# Fitting a nanobody to a DUF4440 domain-containing protein

How can one binder cover oily side chains while satisfying the charged and polar groups beside them? This site on a DUF4440 domain-containing protein from Bacteroidota poses that problem, with methionine, leucine and phenylalanine lying between a basic loop and a loop bearing aspartate and serines.

The target has this sequence: MKNLFFYLTLVIISACSGSSTQEVIDTDLAFSELSASQGMNHAFLTYAHDSAVMLRKNHEPILGSRAMHELFNAPDSSFTLTWKPSYATIAQSGELAYTYGIYTLTAGQDTSFGTYVTIWKKTAQGWRWVLDSGNAGLGIKNQ

Our starting binder, a 113-residue nanobody, has this one: QVQLVESGGGLVQPGRSLRLSCAASGYNVSIGYTAWYRQAPGKQRELVASILYDDHTKYADSVKGRFTISRDNGKNTVYLQMNSLKPEDTAVYYCNVGKGKYWGQGTQVTVSS

Predicted complex (target, then binder):
């Protein structure tokens, strides 16, 4: 009696461990931790997809790997950017996701906050960001 | 290579306005930190205003309400609008990026009767 079918079933079960929203959250948190420890420019270059797009106020979209290297090429320790995802979702296909949340920008004793969105694509090397944008401020509430 | 070119300085009477410009190359102001400093004769260089890439700004107490820092990401340029100028604003004004790492050559502002 050959048990080959049982081994085939076990291999298929192992191949079913796919992408999850928790994996995307963990990636975005690791991205933020790298920004805290080694600087925003290094973190953004490390997690960038080759087709990455950066959107900035009053600027045309900044497109692609060469533009990302030019954008993030000058080291700058004058501020620290960190963030925490408030939400993540992943497409049913498992290859596209987005996170959004609140960022913290610190320069000396000055702190500012805002919101961000990051769109992610799954690659053989893990998740890489393909679009990033943010807006300053959380709104002003008069109590 | 990072280069910063200040312009817009000059001699003006008290109460007048000037607008300084800092055109950057090799450093992207849209994701950076840019500041204006000034140095009066015999004094140390002091922070006047700063802007983070998310438009968060900071001002020296002596210029609050009179000076406005702003940024045009499309031109990679940072501005200092200086209104209600006083003789004590007389100084060489410097653009800085990278927290003291890169400096322009400065532009002279002189406020006198």
């Amino acid at each position: 009696m050959k048990n080959l079918f049982f081994y085939l079933t076990l291999v298929i079960i192992s191949a079913c461990s796919g992408s999850s929203t928790q994996e995307v959250i963990d990636t975005d948190l690791a991205f933020s931790e790298l920004s805290a420890s080694q600087g925003m420019n290094h973190a953004f270059l490390t997690y960038a997809h080759d087709s990455a797009v950066m959107l900035r106020k009053n600027h045309e979209p900044i497109l692609g790997s060469r533009a990302m290297h030019e954008l993030f090429n000058a080291p700058d320790s004058s501020f620290t950017l960190t963030w925490k995802p408030s939400y993540a979702t992943i497409a049913q296909s498992g290859e596209l996701a987005y996170t959004y949340g609140i960022y913290t920008l610190t320069a000396g004793q000055d702190t500012s906050f805002g919101t961000y969105v990051t769109i992610w694509k799954k690659t053989a090397q893990g998740w890489r960001w393909v679009l990033d944008s943010g807006n300053a401020g959380l709104g002003i509430k008069n109590q | 290579q990072v280069q910063l070119v200040e312009s817009g300085g000059g001699l003006v009477q008290p109460g007048r306005s000037l607008r300084l410009s800092c055109a950057a190359s090799g450093y992207n102001v849209s994701i950076g930190y840019t500041a204006w400093y000034r140095q009066a004769p015999g004094k140390q260089r002091e922070l006047v205003a700063s802007i983070l890439y998310d438009d968060h700004t900071k001002y020296a107490d002596s210029v609050k309400g009179r000076f406005t820092i702003s940024r045009d990401n499309g031109k990679n340029t940072v501005y200092l609008q200086m209104n209600s100028l006083k003789p004590e604003d007389t100084a060489v004004y410097y653009c800085n990026v990278g927290k003291g790492k890169y400096w322009g050559q400065g532009t002279q502002v002189t406020v006198s009767s």

All structures and outcomes here come from computation, and none from experiment. Residues are numbered sequentially along each chain, with no antibody scheme. Each mutant is compared with its parent, the best design so far.

## Around the target's Arg56 and hydrophobic patch

How does a mutant with arginine in place of the binder's Ser30 bind compared with the parent? It is predicted to bind far more weakly. This CDR1 serine rests against the target's Arg56 and makes a backbone hydrogen bond to it. The mutant yields no reliable structure, so we can only infer that a long, positive side chain is unwelcome beside another arginine.

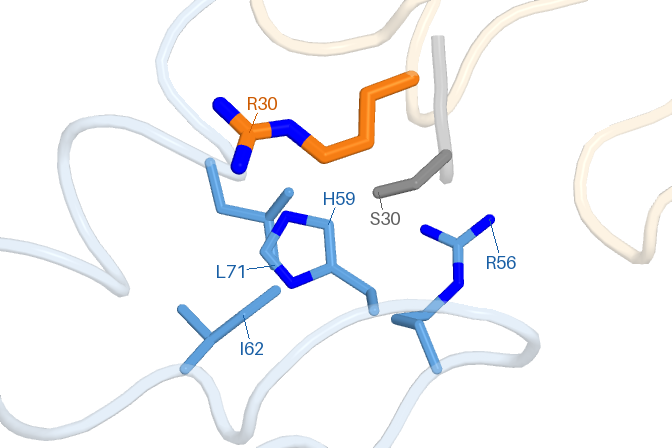
Arginine in place of Ser30 near target Arg56, His59 and Leu71, with the old side chain gray, the new one orange and target residues blue. These views use one predicted model apiece and draw its polar contacts as dashes; only those that persist from model to model count as bonds in the text.

Do aspartate in place of Tyr53 and glutamate in place of Lys101 together impair binding? Yes, predicted binding is severely impaired. The binder's Tyr53, in CDR2, nestles among target Met40, Arg56, Phe79, Leu81 and Leu105, whereas its Lys101 only grazes target Pro75. Putting a charge into that largely oily patch is the likelier culprit, but the edits come together and the mutant cannot be placed with confidence.

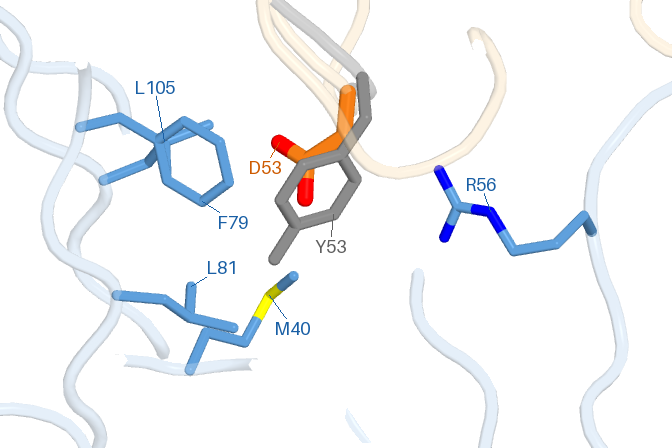
Aspartate in place of Tyr53, laid onto the parent's pose, with target Met40, Arg56, Phe79, Leu81 and Leu105.

Does arginine in place of Gly26, with leucine in place of Ile31, reduce binding? Yes, the prediction is that it does. Binder position 26 stays at the fringe. At 31, leucine keeps target Leu71 and Phe72 but trades Met40 for Arg56, and the binder's Tyr27 loses its hydrogen bond to target Asp76. CDR1 may fit less well, though we cannot blame either edit alone.

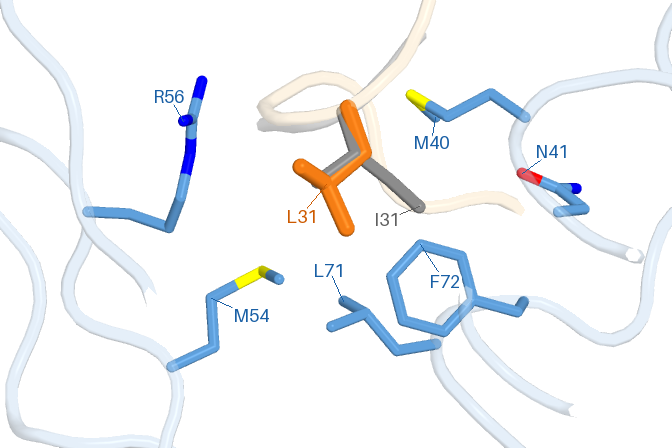
Leucine in place of Ile31, with target Met40, Arg56, Leu71 and Phe72.

## The target's aspartates and their neighbours

Would aspartate in place of the binder's His56 be a gain or a loss? A loss, in computed binding. Both side chains lie against target Ser112, so the contacts do not explain it. Repulsion from nearby target Asp110 is only a possibility.

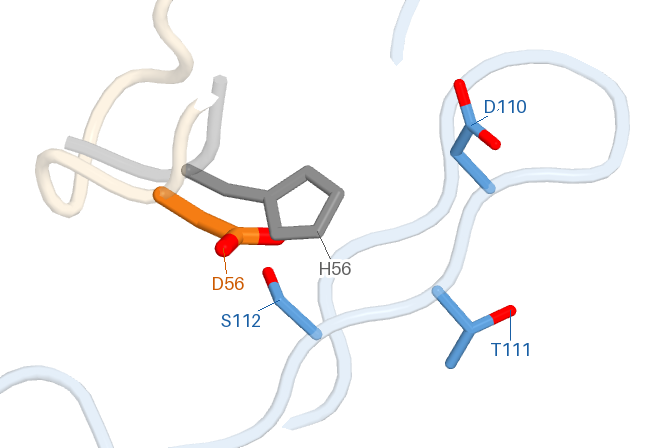
Aspartate in place of His56, beside target Asp110, Thr111 and Ser112.

Does leucine in place of Tyr27 raise, lower or preserve binding? It is predicted to preserve it. The tyrosine's packing and hydrogen bond with target Asp76 give way to a leucine contact with Ala74. Meanwhile, binder Gly26 gains a backbone hydrogen bond to target Asn73, and binder Ile31 and Lys101 settle against target Arg56 and Pro75, respectively. These gains may offset the loss, and the parent stays.

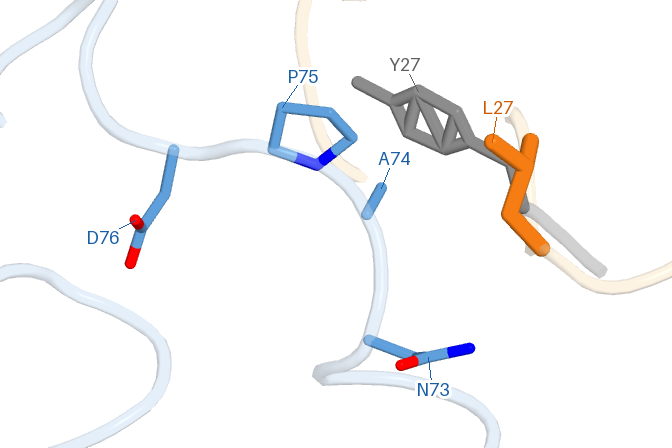
Leucine in place of Tyr27, with target Asn73, Ala74, Pro75 and Asp76.

With phenylalanine in place of Tyr33, would you call the binder stronger or weaker? Neither, as modelled. The CDR1 ring still meets target Ser78 and Phe79, and now also Ala107. The tyrosine's hydroxyl appears dispensable, but its removal is not carried forward.

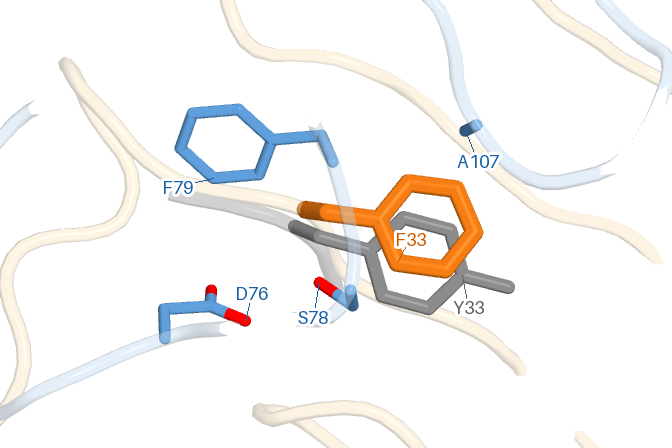
Phenylalanine in place of Tyr33, near target Ser78, Phe79 and Ala107.

How does binding compare with asparagine in place of Lys58? This mutant is expected to bind much as the parent does. The CDR2 lysine's salt bridge to target Asp110 becomes a hydrogen bond, with packing retained. A neutral donor apparently serves as well as a charge, and lysine remains.

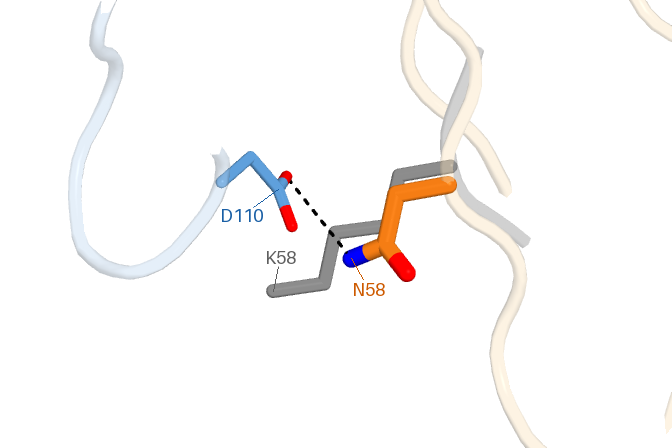
Asparagine in place of Lys58, beside target Asp110.

## The target's helices and strands

Does glutamine in place of the binder's Ile31 impair binding? Yes, and the predicted loss is large. Glutamine still reaches target Met40, Leu71 and Phe72, and even adds a hydrogen bond to Arg56. Yet binder Ser30 and Tyr53 lose their backbone hydrogen bonds to that arginine. Those losses, plus the cost of burying an amide among oily groups, probably outweigh both the new bond and the relief of a like-charge approach between binder Arg71 and target Arg56.

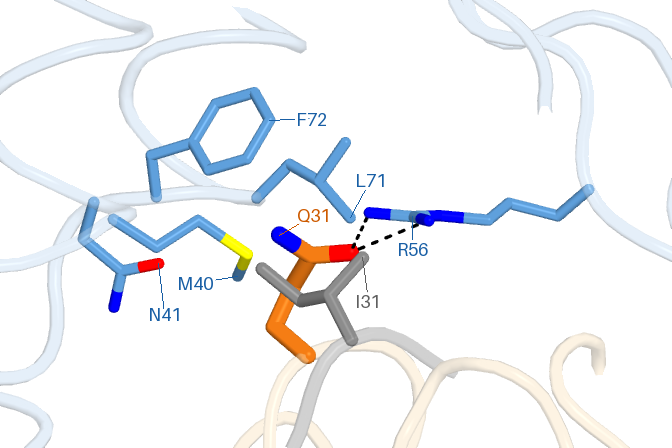
Glutamine in place of Ile31, with target Met40, Arg56, Leu71 and Phe72.

Does leucine in place of Asp54 reduce binding? No, computed binding holds. The aspartate's hydrogen bonds to target Tyr103 and Ser112 disappear, and leucine lies against Tyr103 and Gly134. Binder Leu52 and Tyr53 shed some contacts, but binder His56 gains a hydrogen bond to target Tyr103 and packing against Tyr103 and Ala136. CDR2 seems to compensate, and the parent is retained.

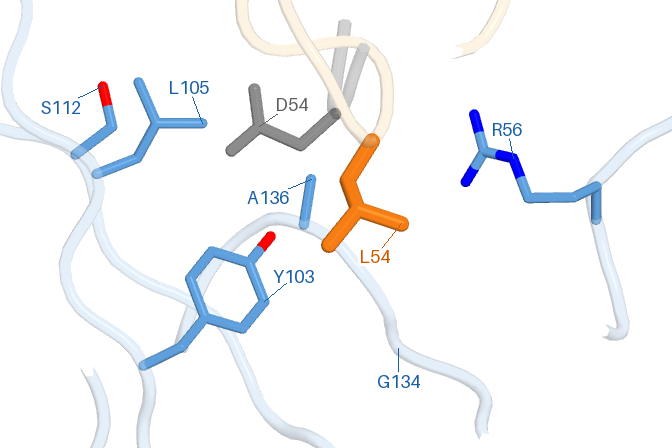
Leucine in place of Asp54, with target Tyr103, Leu105, Ser112, Gly134 and Ala136.

## CDR3 and the target's serine loop

Would aspartate in place of the binder's Gly98 be a gain or a loss? A predicted gain, and this mutant becomes the parent. Glycine scarcely reaches target Asp76 and Ser78. Aspartate rests against Asp76, makes a backbone hydrogen bond to it, and hydrogen-bonds to both the side chain and backbone of target Ser77. These bonds presumably outweigh the closeness of two negative charges and the lost contact between binder Tyr53 and target Leu81.

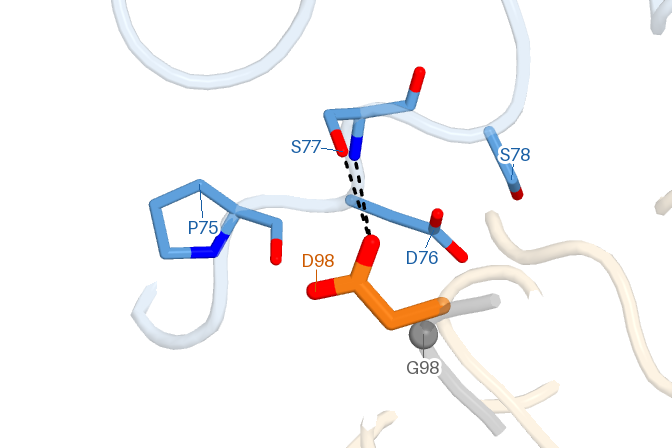
Aspartate in place of Gly98, along target Pro75, Asp76, Ser77 and Ser78.

## The surface under CDR2 and CDR1

Does tyrosine in place of Asp55 raise, lower or preserve binding? It lowers predicted binding sharply. The binder's salt bridge to target Lys57 becomes mere packing, and its Leu52 loses touch with target Phe79. Binder Tyr53 regains target Leu81, and binder Lys99 adds a backbone hydrogen bond to target Ser78, but these apparently cannot replace the charge pair.

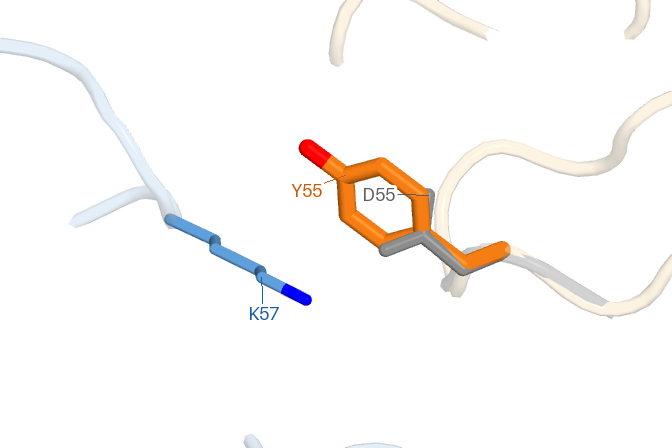
Tyrosine in place of Asp55, beside target Lys57.

With asparagine in place of His56, is the binder stronger or weaker? Weaker, by prediction. Contact with target Ser112 again persists and offers no explanation. Since neutral asparagine loses ground as aspartate does, charge alone cannot account for both.

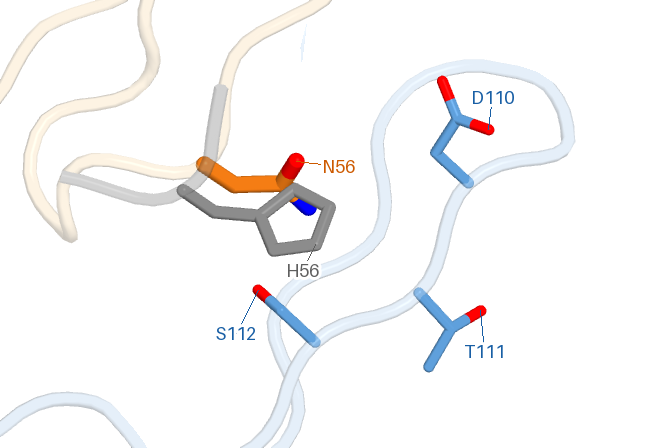
Asparagine in place of His56, beside target Asp110, Thr111 and Ser112.

How does the mutant with phenylalanine in place of Tyr53 bind? It is predicted to bind more tightly than the parent, and the edit is kept. The ring still meets target Met40, Phe79 and Leu105, and exchanges packing against Arg56 for Leu81, while the backbone hydrogen bond to Arg56 survives. Without its hydroxyl, the ring probably suits this oily pocket better.

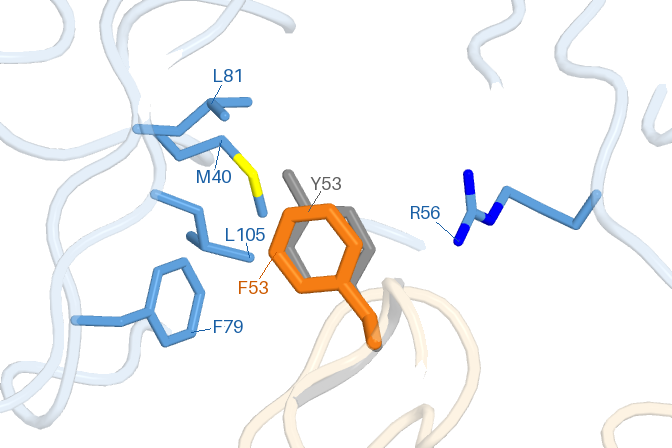
Phenylalanine in place of Tyr53, among target Met40, Arg56, Phe79, Leu81 and Leu105.

Do histidine in place of Tyr33 and tyrosine in place of His56 impair binding? No, together they improve modelled binding, and both enter the parent. The binder's His33 keeps target Phe79, gives up Ala107 and forms a hydrogen bond to Ser78. Its Tyr56 keeps target Ser112 and adds packing and a hydrogen bond with Asp110. Either new bond could help, and we cannot divide the credit.

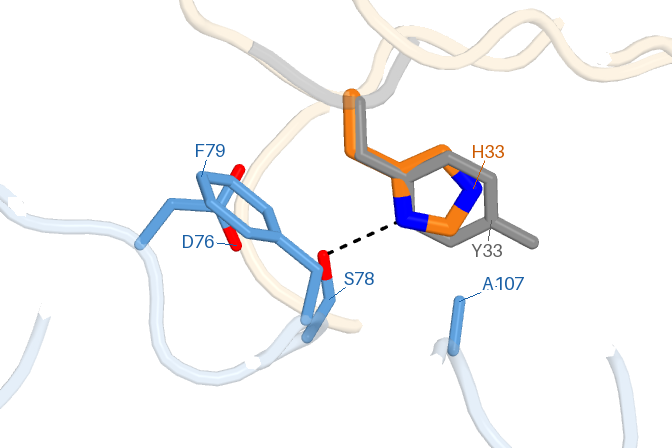
Histidine in place of Tyr33, near target Ser78, Phe79 and Ala107.

## The edges of the interface

Does methionine in place of the binder's Gly26 reduce binding? No, it is expected to hold. Glycine only brushes target Ala74, and methionine does little more at target Asn73 and Ala74. The added side chain seems to find nothing to grip, and is not kept.

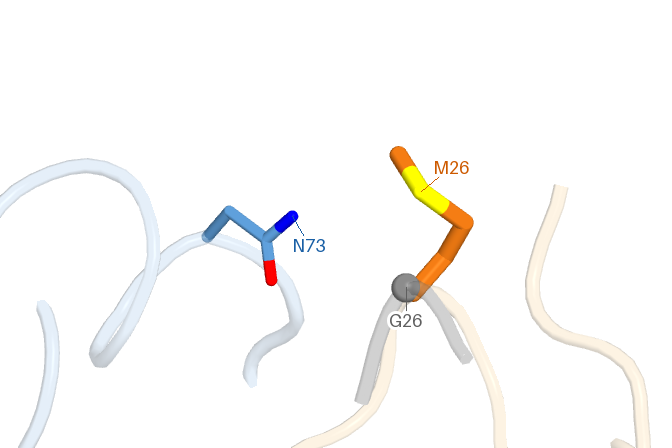
Methionine in place of Gly26, near target Asn73.

Would tyrosine in place of Gly26 be a gain or a loss? Neither one, in the prediction. The ring makes only glancing contact with the same two target residues, suggesting that this position lies outside the working interface. Glycine stays.

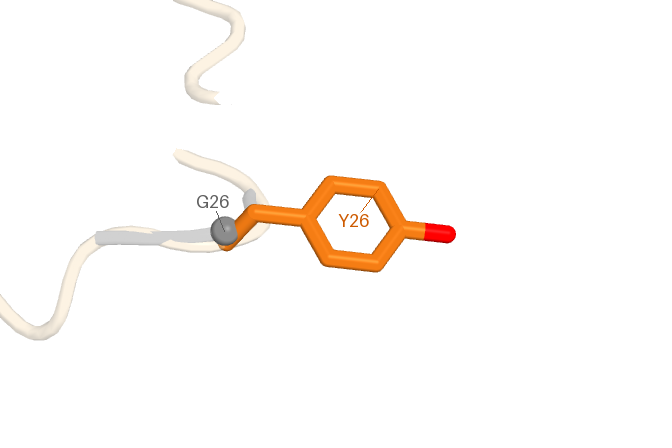
Tyrosine in place of Gly26, with no target residue close enough to be drawn.

Does alanine in place of Gly32, with leucine in place of Asp55, raise, lower or preserve binding? It greatly lowers computed binding. No dependable structure emerges, but leucine cannot form the salt bridge to target Lys57, which echoes the result with tyrosine. Binder Gly32 hardly contacts target Phe79, though a methyl group there could disturb the loop, so either edit may contribute.

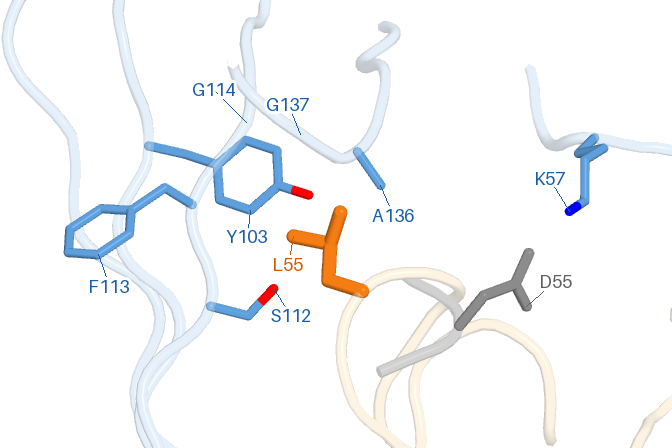
Leucine in place of Asp55, laid onto the parent's pose, with target Lys57, Tyr103, Ser112 and Ala136.

With threonine in place of Tyr56, would you call the binder stronger or weaker? Neither: predicted binding is comparable, and tyrosine stays. Threonine gives up target Asp110 but hydrogen-bonds to Ser112 while still resting against it. A hydrogen bond may matter more here than size, since the aspartate and asparagine mutants make none at this position.

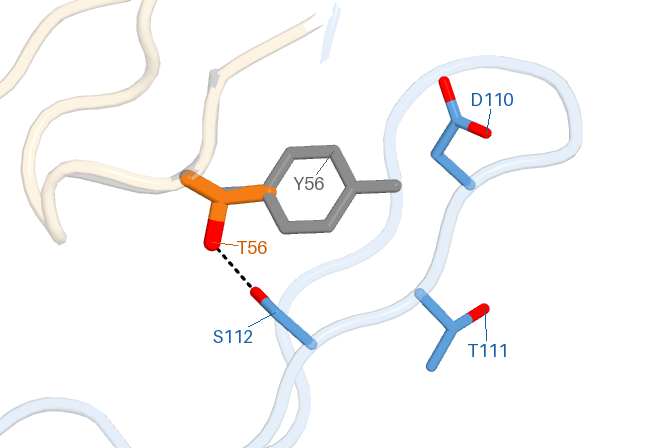
Threonine in place of Tyr56, beside target Asp110, Thr111 and Ser112.

## The whole interface

The best design carries histidine in place of Tyr33, phenylalanine in place of Tyr53, tyrosine in place of His56 and aspartate in place of Gly98. Its interface is modelled with confidence, and it is predicted to bind far better than the starting nanobody.

Its sequence is: QVQLVESGGGLVQPGRSLRLSCAASGYNVSIGHTAWYRQAPGKQRELVASILFDDYTKYADSVKGRFTISRDNGKNTVYLQMNSLKPEDTAVYYCNVDKGKYWGQGTQVTVSS

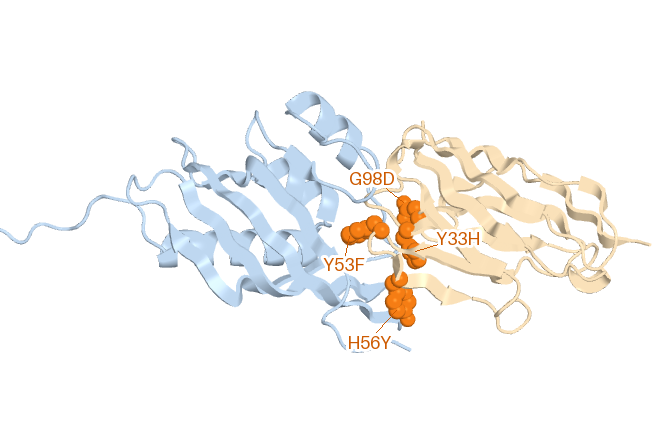
The final complex, with the target pale blue, the binder pale orange and the side chains that differ from the start as orange spheres.

So what does this target want from a binder? At the hydrophobic patch, the predictions favor nonpolar side chains: phenylalanine at binder position 53 against target Met40, Phe79, Leu81 and Leu105, and isoleucine at 31 against target Met40, Leu71 and Phe72. Around it, they favor a small serine at 30 beside target Arg56, aspartate at 55 paired with target Lys57, and aspartate at 98 bonded to target Ser77. Histidine at 33 and tyrosine at 56 are favored as a pair of edits, with threonine an equal alternative at 56.

Binder positions 26, 27, 54 and 58 tolerate the single edits tried. The predictions argue against arginine at 30, glutamine at 31, removing the charge at 55, aspartate or asparagine at 56 and, less certainly, a charge at 53.